The most distinctive residue of this site was a tyrosine on one of the target's helices, with a broad ring for nonpolar contact and a polar hydroxyl at its tip. The target was an Asp23/Gls24 family envelope stress response protein from Phoenicibacter congonensis, and the binder was a 65-residue minibinder.

Target sequence: MTEKIEGTIDIKSGVLADLVGYAALECYGIVGVSNANSKDLFLGLLPVNRLRKGVNIDMHEDGVFVDVYVVVEYGTTISVVCANLRERVQFVLKEYVDIDNVTVNVHVTDVKAR

Starting binder sequence: MKKPYFSINIEAPDDGKDGIKVYVKDENGNEKLVAVIKELPELKKFKIILTSLLKAGFKFKIRIN

Here is the predicted structure of the unmutated complex.
Amino acid sequence: MTEKIEGTIDIKSGVLADLVGYAALECYGIVGVSNANSKDLFLGLLPVNRLRKGVNIDMHEDGVFVDVYVVVEYGTTISVVCANLRERVQFVLKEYVDIDNVTVNVHVTDVKAR
Amino acid sequence: MKKPYFSINIEAPDDGKDGIKVYVKDENGNEKLVAVIKELPELKKFKIILTSLLKAGFKFKIRIN
């Protein structure tokens, strides 16, 4: 007999980019998030408050496409690191914002020793 | 006679300050800041807010802008 409260939750697309950036920083083998702009590839890692600059999100009717730019730790197996990152991003978007059908493209811009 | 209505706005400022902000908007359009997520350990606040609303039986439409 309880009426449901109607409402909306508005999420700016920049928030999604930041969430992806945060997810990448949690992954083993990821040194950090780098700028998606190719002119600045050698400038290194984005600070936590600029993570969205290393993430592009394209929302389509048939799916969500994510491009994330990262620096990977020297001595890791890059294909494994990237596969784990893709899975983490998909998990975060599903669990936090209920987004399915996510395709993640990982761009390794540099490899760096810790 | 009127159904309660809530609007939640989740945004991050472009100026590179203050992280992800969560606002609740009342029927009059007044916004109140209820959470700020600045660091990785605080990311769970975002999830807790959303899951708590869903478990309380609220019917929400999530919009990405």

All structures and changes in binding described here were computed predictions, and none was measured in the lab. Each trial made one or more swaps in the template, meaning the best design up to that point.

## Trial 1: K2R, E39K, L43M and L50K

The swaps K2R in the binder's first strand, E39K in a loop, and L43M and L50K in its helix together gave a better predicted binder. The starting design could not be placed reliably on the target, but this variant could. Its Met43 lay against target Leu19 and Tyr96, a suitable setting for a flexible nonpolar side chain, and its Lys50 rested on target Ile9. Binder Lys39 only grazed target Tyr22, while binder Arg2 found no lasting partner. No single swap could take the credit, and all four entered the template.

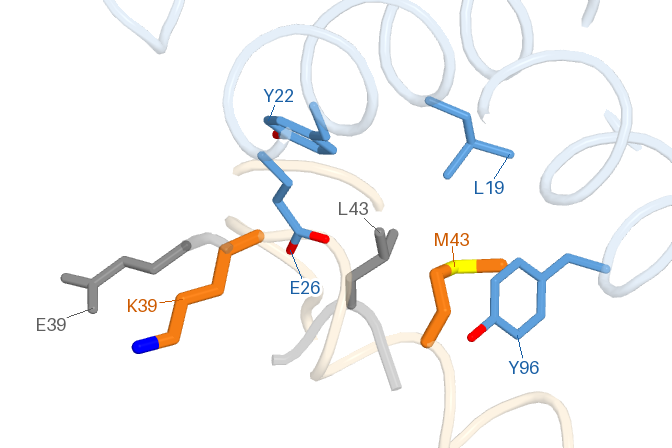
L43M and E39K are shown near target Leu19, Tyr22, Glu26 and Tyr96, with old side chains in gray, new ones in orange and target residues in blue. Dashes in these pictures mark polar contacts in a single prediction; some don't hold up in repeat predictions, and the text doesn't count them.

## Trial 2: F6I

With F6I in the first strand, the modelled interface improved. Binder residue 6 was hydrogen-bonded to target Thr8, backbone to backbone, both before and after. The gains lay elsewhere: binder Tyr5 met target Thr8, and binder Gly57 formed a backbone hydrogen bond with target Ile5. Isoleucine branches at its beta carbon and favors an extended chain, so it may have steadied the strand for pairing. The swap was kept.

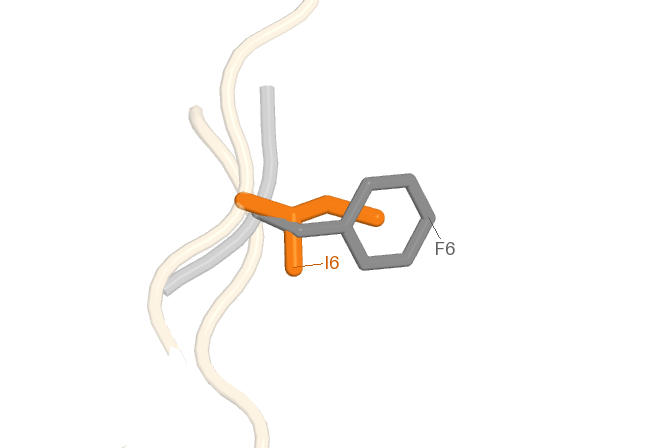
F6I is shown with no target residue close enough to be drawn.

## Trial 3: K38P

The loop swap K38P came out far behind in the prediction. Binder Lys38 had only brushed target Tyr22 and Val48, yet with proline the binder had no dependable placement. Such light contacts did not explain the loss, though proline's restricted backbone may have distorted the loop leading into the helix. The template kept its lysine.

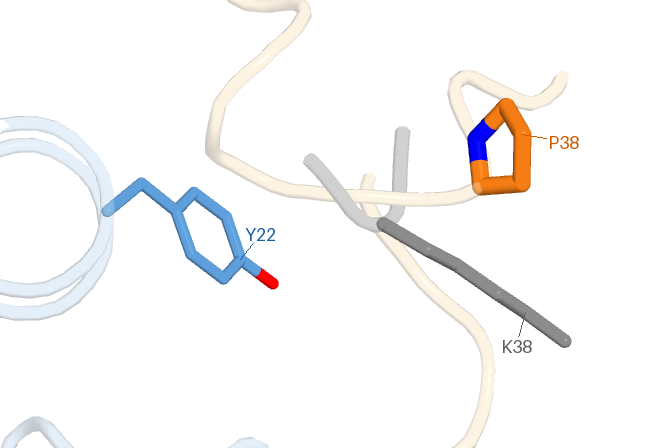
K38P is shown beside target Tyr22, with the variant laid onto the earlier design's pose.

## Trial 4: P4I

P4I, in the first strand, was expected to help binding. Binder Pro4 had touched target Ile5. Isoleucine preserved that contact and added backbone hydrogen bonds with target Lys4 and Glu6. Proline lacks the amide hydrogen that strand pairing uses, so removing it probably let the pairing extend.

Binder Ile6 now also paired with target Glu6, and binder Asp15 gained a backbone hydrogen bond to target Arg52. Binder Phe58 replaced binder Phe60 against target Gly7, while the contacts gained in trial 2 disappeared. This variant became the template.

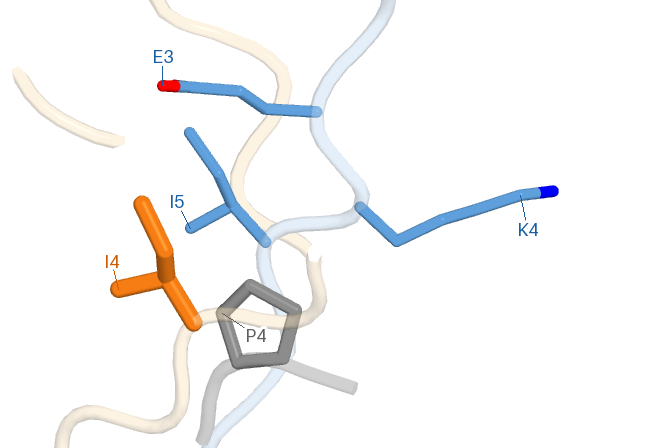
P4I is shown alongside target Glu3, Lys4 and Ile5.

## Trial 5: I8V

Shortening a first-strand side chain with I8V produced a poorer predicted binder. Like isoleucine, valine paired with the backbone of target Thr8 and Asp10 and touched target Ile9. Binder Phe58 now reached that isoleucine too, but binder Asp15 lost its bond to target Arg52. With one carbon fewer, valine may have filled the space less snugly, and it was not kept.

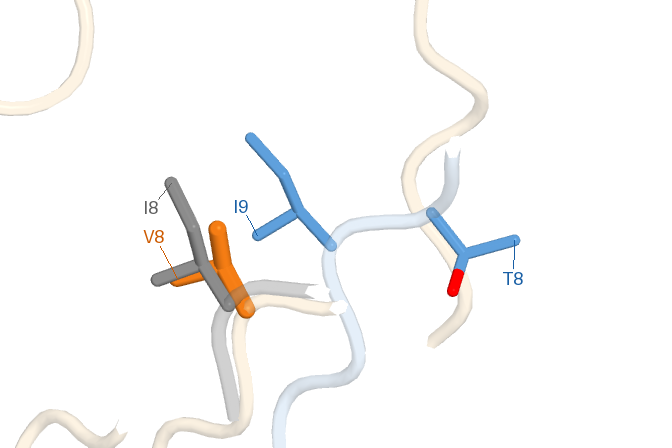
I8V is shown next to target Thr8 and Ile9.

## Trial 6: M1S

The modelled interface deteriorated with M1S, at the binder's amino terminus. Methionine had lain against target Lys4, whereas serine made only a glancing contact with target Thr2. The bond from binder Asp15 to target Arg52 was also lost. A long nonpolar side chain probably suited the lysine's hydrocarbon stem better, and methionine stayed.

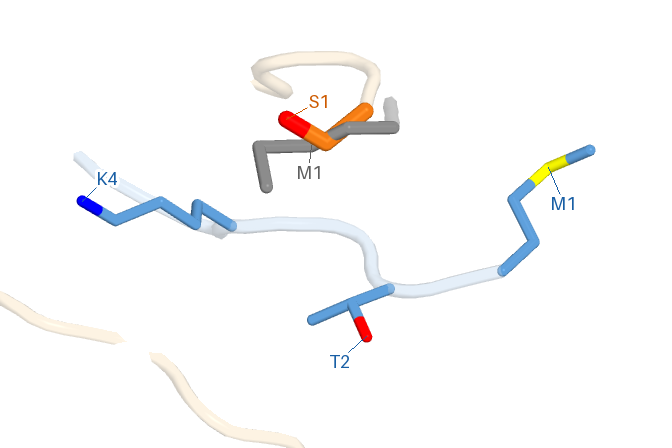
M1S is shown with target Met1, Thr2 and Lys4.

## Trial 7: I10V and P41A

Together, I10V in the first strand and P41A in the helix were expected to hurt binding. Binder Val10 retained the backbone pairing with target Asp10 and Lys12 and the contacts with target Ile11 and Val15. Binder residue 41 skimmed target Glu26 in either form, and the backbone bond to target Arg52 passed from binder Asp15 to Pro13. These small differences gave no clear explanation, and neither swap could be blamed alone. Both were dropped.

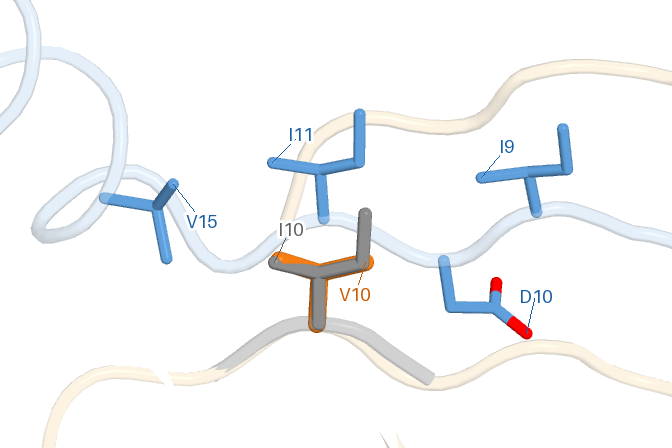
I10V is shown among target Ile9, Asp10, Ile11 and Val15.

## Trial 8: I8Q and G57P

Combining I8Q in the first strand with G57P in a loop made a far poorer predicted binder. Binder Ile8 had paired with the target strand and leaned on target Ile9, while binder Gly57 had scarcely reached target Ile5. The variant had no trustworthy pose. A polar amide in a nonpolar spot, a rigid proline in place of a flexible glycine, or both could have been responsible. The template was unchanged.

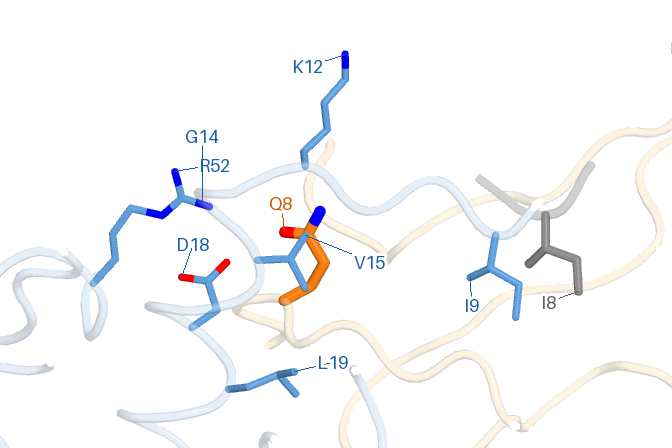
I8Q is shown near target Ile9, Val15 and Leu19, with the variant laid onto the earlier design's pose.

## Trial 9: I64M

I64M, in the fourth strand, fell behind the template in the prediction. Binder Ile64 had nestled among target Ser13, Leu16, Met59, Val97 and Ile99. Methionine lost touch with the serine and the valine, suggesting that this mostly nonpolar pocket suited a compact, branched side chain better than a long, flexible one. Isoleucine was retained.

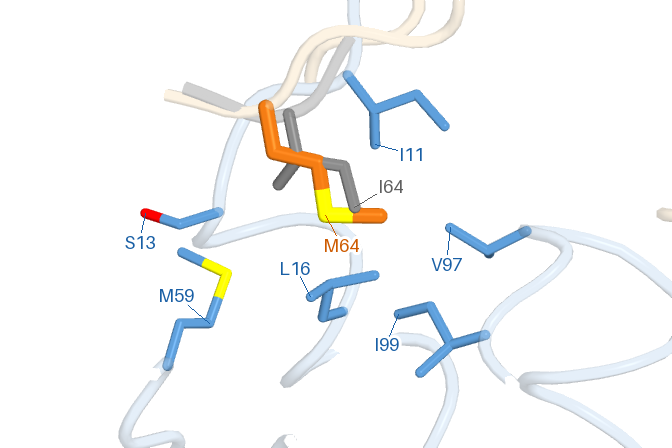
I64M is shown among target Ile11, Ser13, Leu16, Met59, Val97 and Ile99.

## Trial 10: G16P

After the loop swap G16P, the modelled interface deteriorated sharply. Binder Gly16 had been in faint contact with target Asp18, Asn49 and Arg52, and proline settled against the asparagine. Binder Ser7 gained a hydrogen bond to target Thr8, and binder Ala12 met target Val15. However, binder Asp15 let go of target Arg52, and binder Ile20 came away from target Asp18 and Tyr22. A stiffer loop may have displaced the second strand, where Ile20 sat. Glycine stayed.

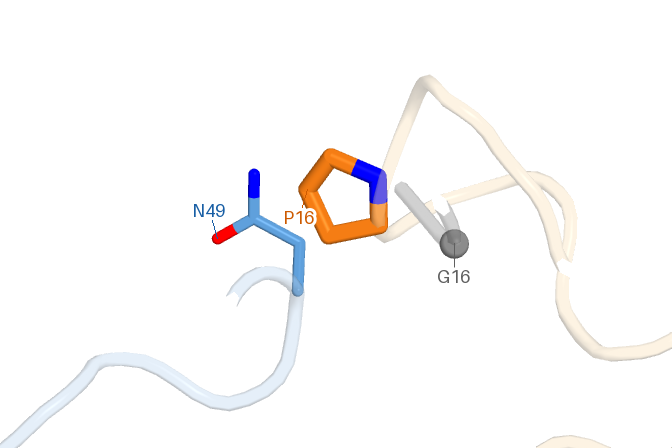
G16P is shown beside target Asn49, with the old binder laid onto the new pose.

## Trial 11: K61Y

K61Y, in the fourth strand, was expected to hurt binding greatly. Binder Lys61 had made backbone hydrogen bonds with target Gly7 and Ile9, but tyrosine paired only with the isoleucine. The link from binder Asp15 to target Arg52 also went. The bulky ring may have pushed the strands apart, since a side chain can disturb bonds that it does not make itself. The swap was discarded.

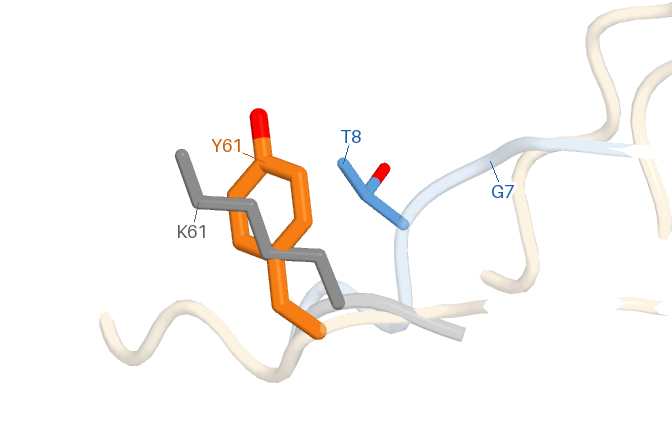
K61Y is shown next to target Gly7 and Thr8.

## Trial 12: R2S, I6K, S7Y and I20W

A variant with R2S, I6K and S7Y in the first strand and I20W in the second came out far behind in the prediction. In the template, binder Arg2 had by now formed a salt bridge with target Glu3, and both it and binder Ile6 paired with the target strand. Binder Ser7 had lightly touched target Thr8, and binder Ile20 had fitted against target Val15, Asp18, Leu19 and Tyr22.

The variant could not be placed with confidence. Weaker strand pairing and crowding by tryptophan were both plausible causes, but they could not be separated. None of the swaps was kept.

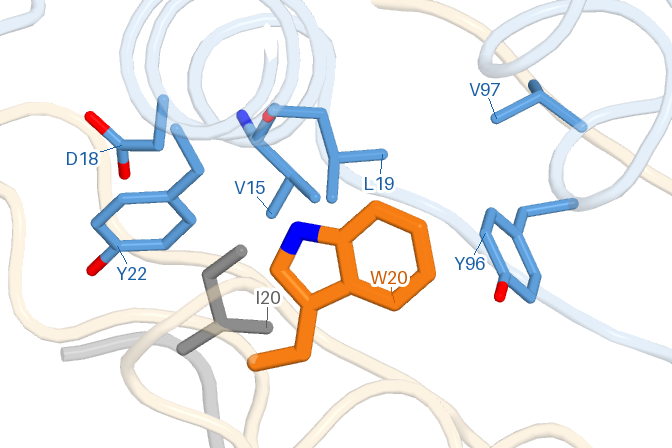
I20W is shown near target Val15, Asp18, Leu19 and Tyr22, with the variant laid onto the earlier design's pose.

## Trial 13: I6T

The first-strand swap I6T yielded a much poorer predicted binder. Threonine held the backbone pairing with target Thr8 but lost that with target Glu6. Nearby, binder Ile4 lost its backbone bonds to target Lys4 and Glu6, and binder Lys3 lost its salt bridge to that glutamate. Threonine is beta-branched like isoleucine but smaller and polar, so branching alone appeared insufficient to hold this stretch in place. The template stood.

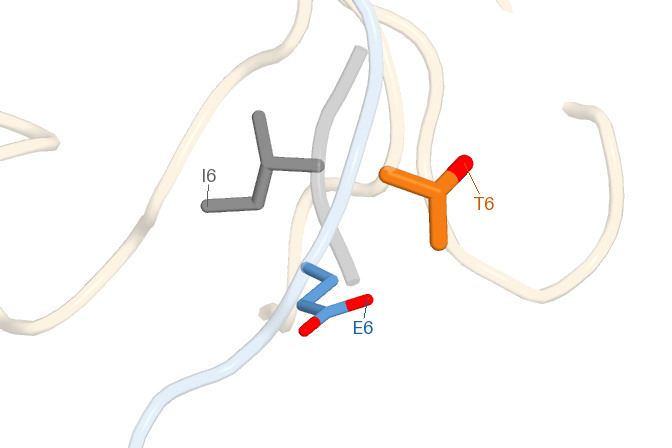
I6T is shown beside target Glu6.

## Trial 14: I6L

At the same position, I6L came out behind in the prediction. Leucine preserved the pairing with target Glu6 and Thr8 and added a contact with target Ile5, although binder Asp15 lost its bond to target Arg52. The local contacts did not account for the decline. Since isoleucine had outdone phenylalanine, threonine and leucine, the position seemed to prefer a side chain that was both nonpolar and beta-branched. Isoleucine remained.

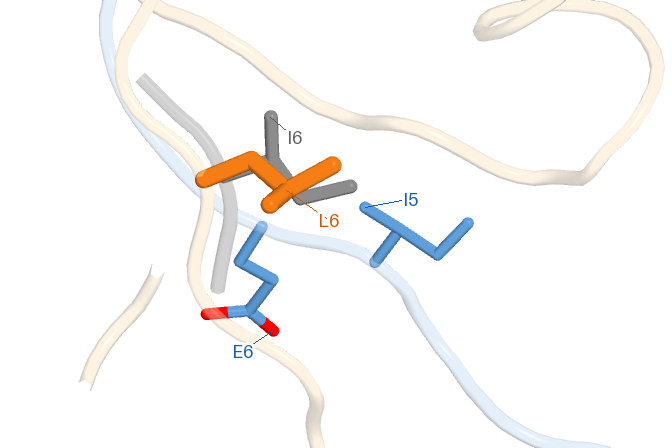
I6L is shown with target Ile5 and Glu6.

## Trial 15: K3I and F60Y

With K3I in the first strand and F60Y in the fourth, the modelled interface improved. Binder Ile3 still lay against target Glu6, though without lysine's salt bridge. Binder Tyr60 kept the contact with target Ile9 and added a hydrogen bond to target Asp98, as its new hydroxyl would allow.

Binder Arg2 gained backbone pairing with target Thr2, and binder Ile62 shifted from target Ile9 to Val97. Target Arg52 traded its bond with binder Asp15 for a salt bridge with binder Asp14, so that often-lost bond was apparently dispensable. Either a steadier strand or the hydroxyl could have helped, and both swaps joined the template.

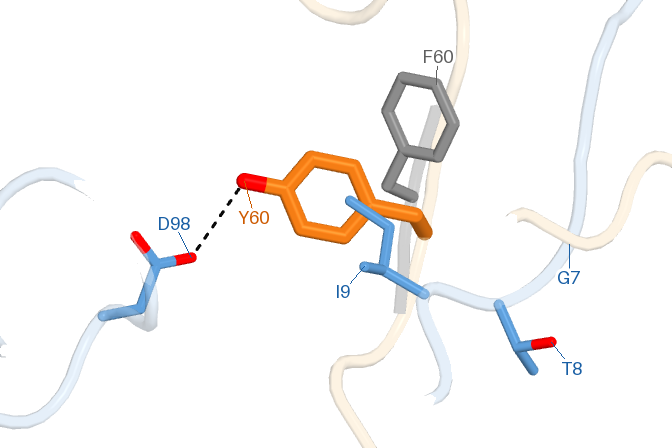
F60Y is shown among target Gly7, Thr8, Ile9 and Asp98.

## Trial 16: L40R

The helix swap L40R was expected to hurt binding badly. Binder Leu40 had sat among target Tyr22, Ala23, Glu26 and Val92. Arginine kept only the glutamate, with which it formed a salt bridge. Elsewhere, binder Ile10 gained target Ile9, and binder Ile64 lost target Val97. The charge pair apparently could not make up for leaving a largely nonpolar patch, and leucine stayed.

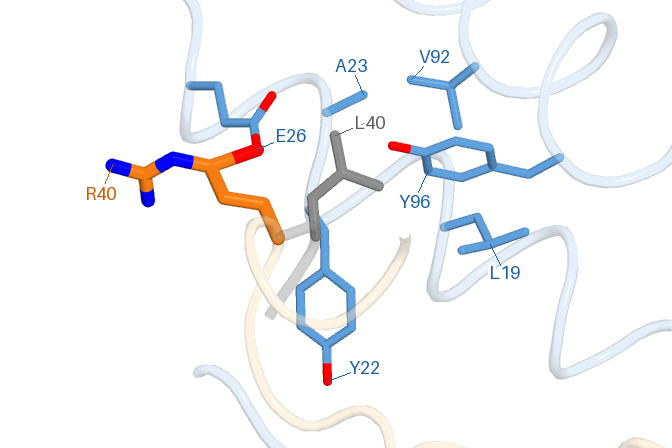
L40R is shown with target Leu19, Tyr22, Ala23, Glu26, Val92 and Tyr96.

## Trial 17: F58I

F58I, in the loop before the fourth strand, gave a far poorer predicted binder. Binder Phe58 had covered target Ile5, Glu6 and Gly7, but isoleucine missed the glycine. Binder Tyr60 lost its bond to target Asp98, binder Lys50 left target Ile9 for the backbone of target Glu95, and binder Ile62 picked up target Ile9 and Ile11. Glycine leaves a strand's backbone exposed, and a flat ring probably covered it better. The swap was not adopted.

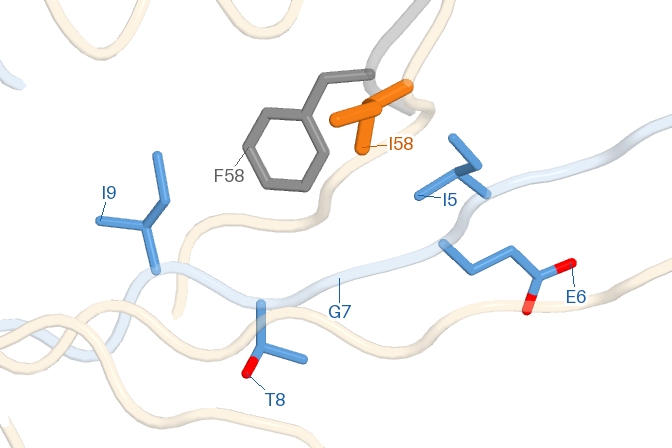
F58I is shown along target Ile5, Glu6, Gly7, Thr8 and Ile9.

## The final design

The best design was the template from trial 15, a far better predicted binder than the start, with a confidently modelled interface. It carried K2R, K3I, P4I, F6I, E39K, L43M, L50K and F60Y.

Final binder sequence: MRIIYISINIEAPDDGKDGIKVYVKDENGNEKLVAVIKKLPEMKKFKIIKTSLLKAGFKYKIRIN

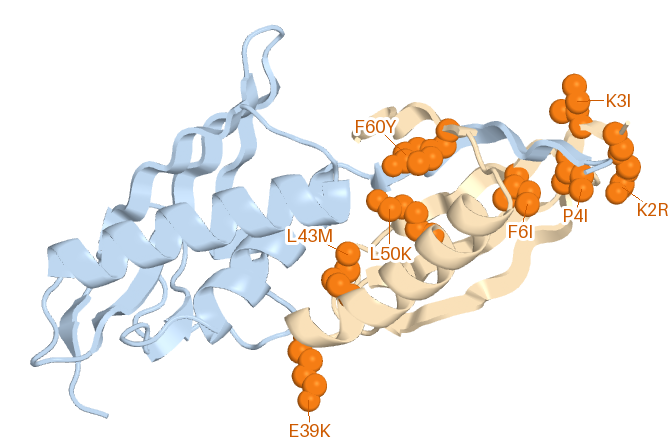
The whole final complex is shown with the target in pale blue, the binder in pale orange and side chains that differ from the start as orange spheres.

## What this target wanted

The predictions favored a binder that paired with the target's amino-terminal strand along both edges. Binder residues 2, 4, 6, 8 and 10 bonded to the backbone from target Thr2 to Lys12, while binder residues 59, 61, 63 and 65 did so from target Ile5 to Ser13. Isoleucine was the best side chain tried at binder positions 4, 6 and 8, probably because it combined nonpolar bulk with a preference for strands. Methionine was preferred at binder position 1, an aromatic ring at 58, lysine at 61 and isoleucine in the pocket at 64.

On the target's helices, the predictions favored nonpolar cover for Leu19, Tyr22 and Tyr96, supplied by binder Ile20, Leu40 and Met43. Polar links joined binder Arg2, Asp14, Lys47 and Arg63 to target Glu3, Arg52, Glu95 and Asp10, respectively, and binder Lys50 and Tyr60 to target Asp98, although none was tested alone.

The predictions disfavored proline at binder positions 4, 16 and 38, smaller or polar replacements for the first strand's isoleucines, and tyrosine at 61. They also disfavored giving up leucine's fit beside target Tyr22 in exchange for a salt bridge.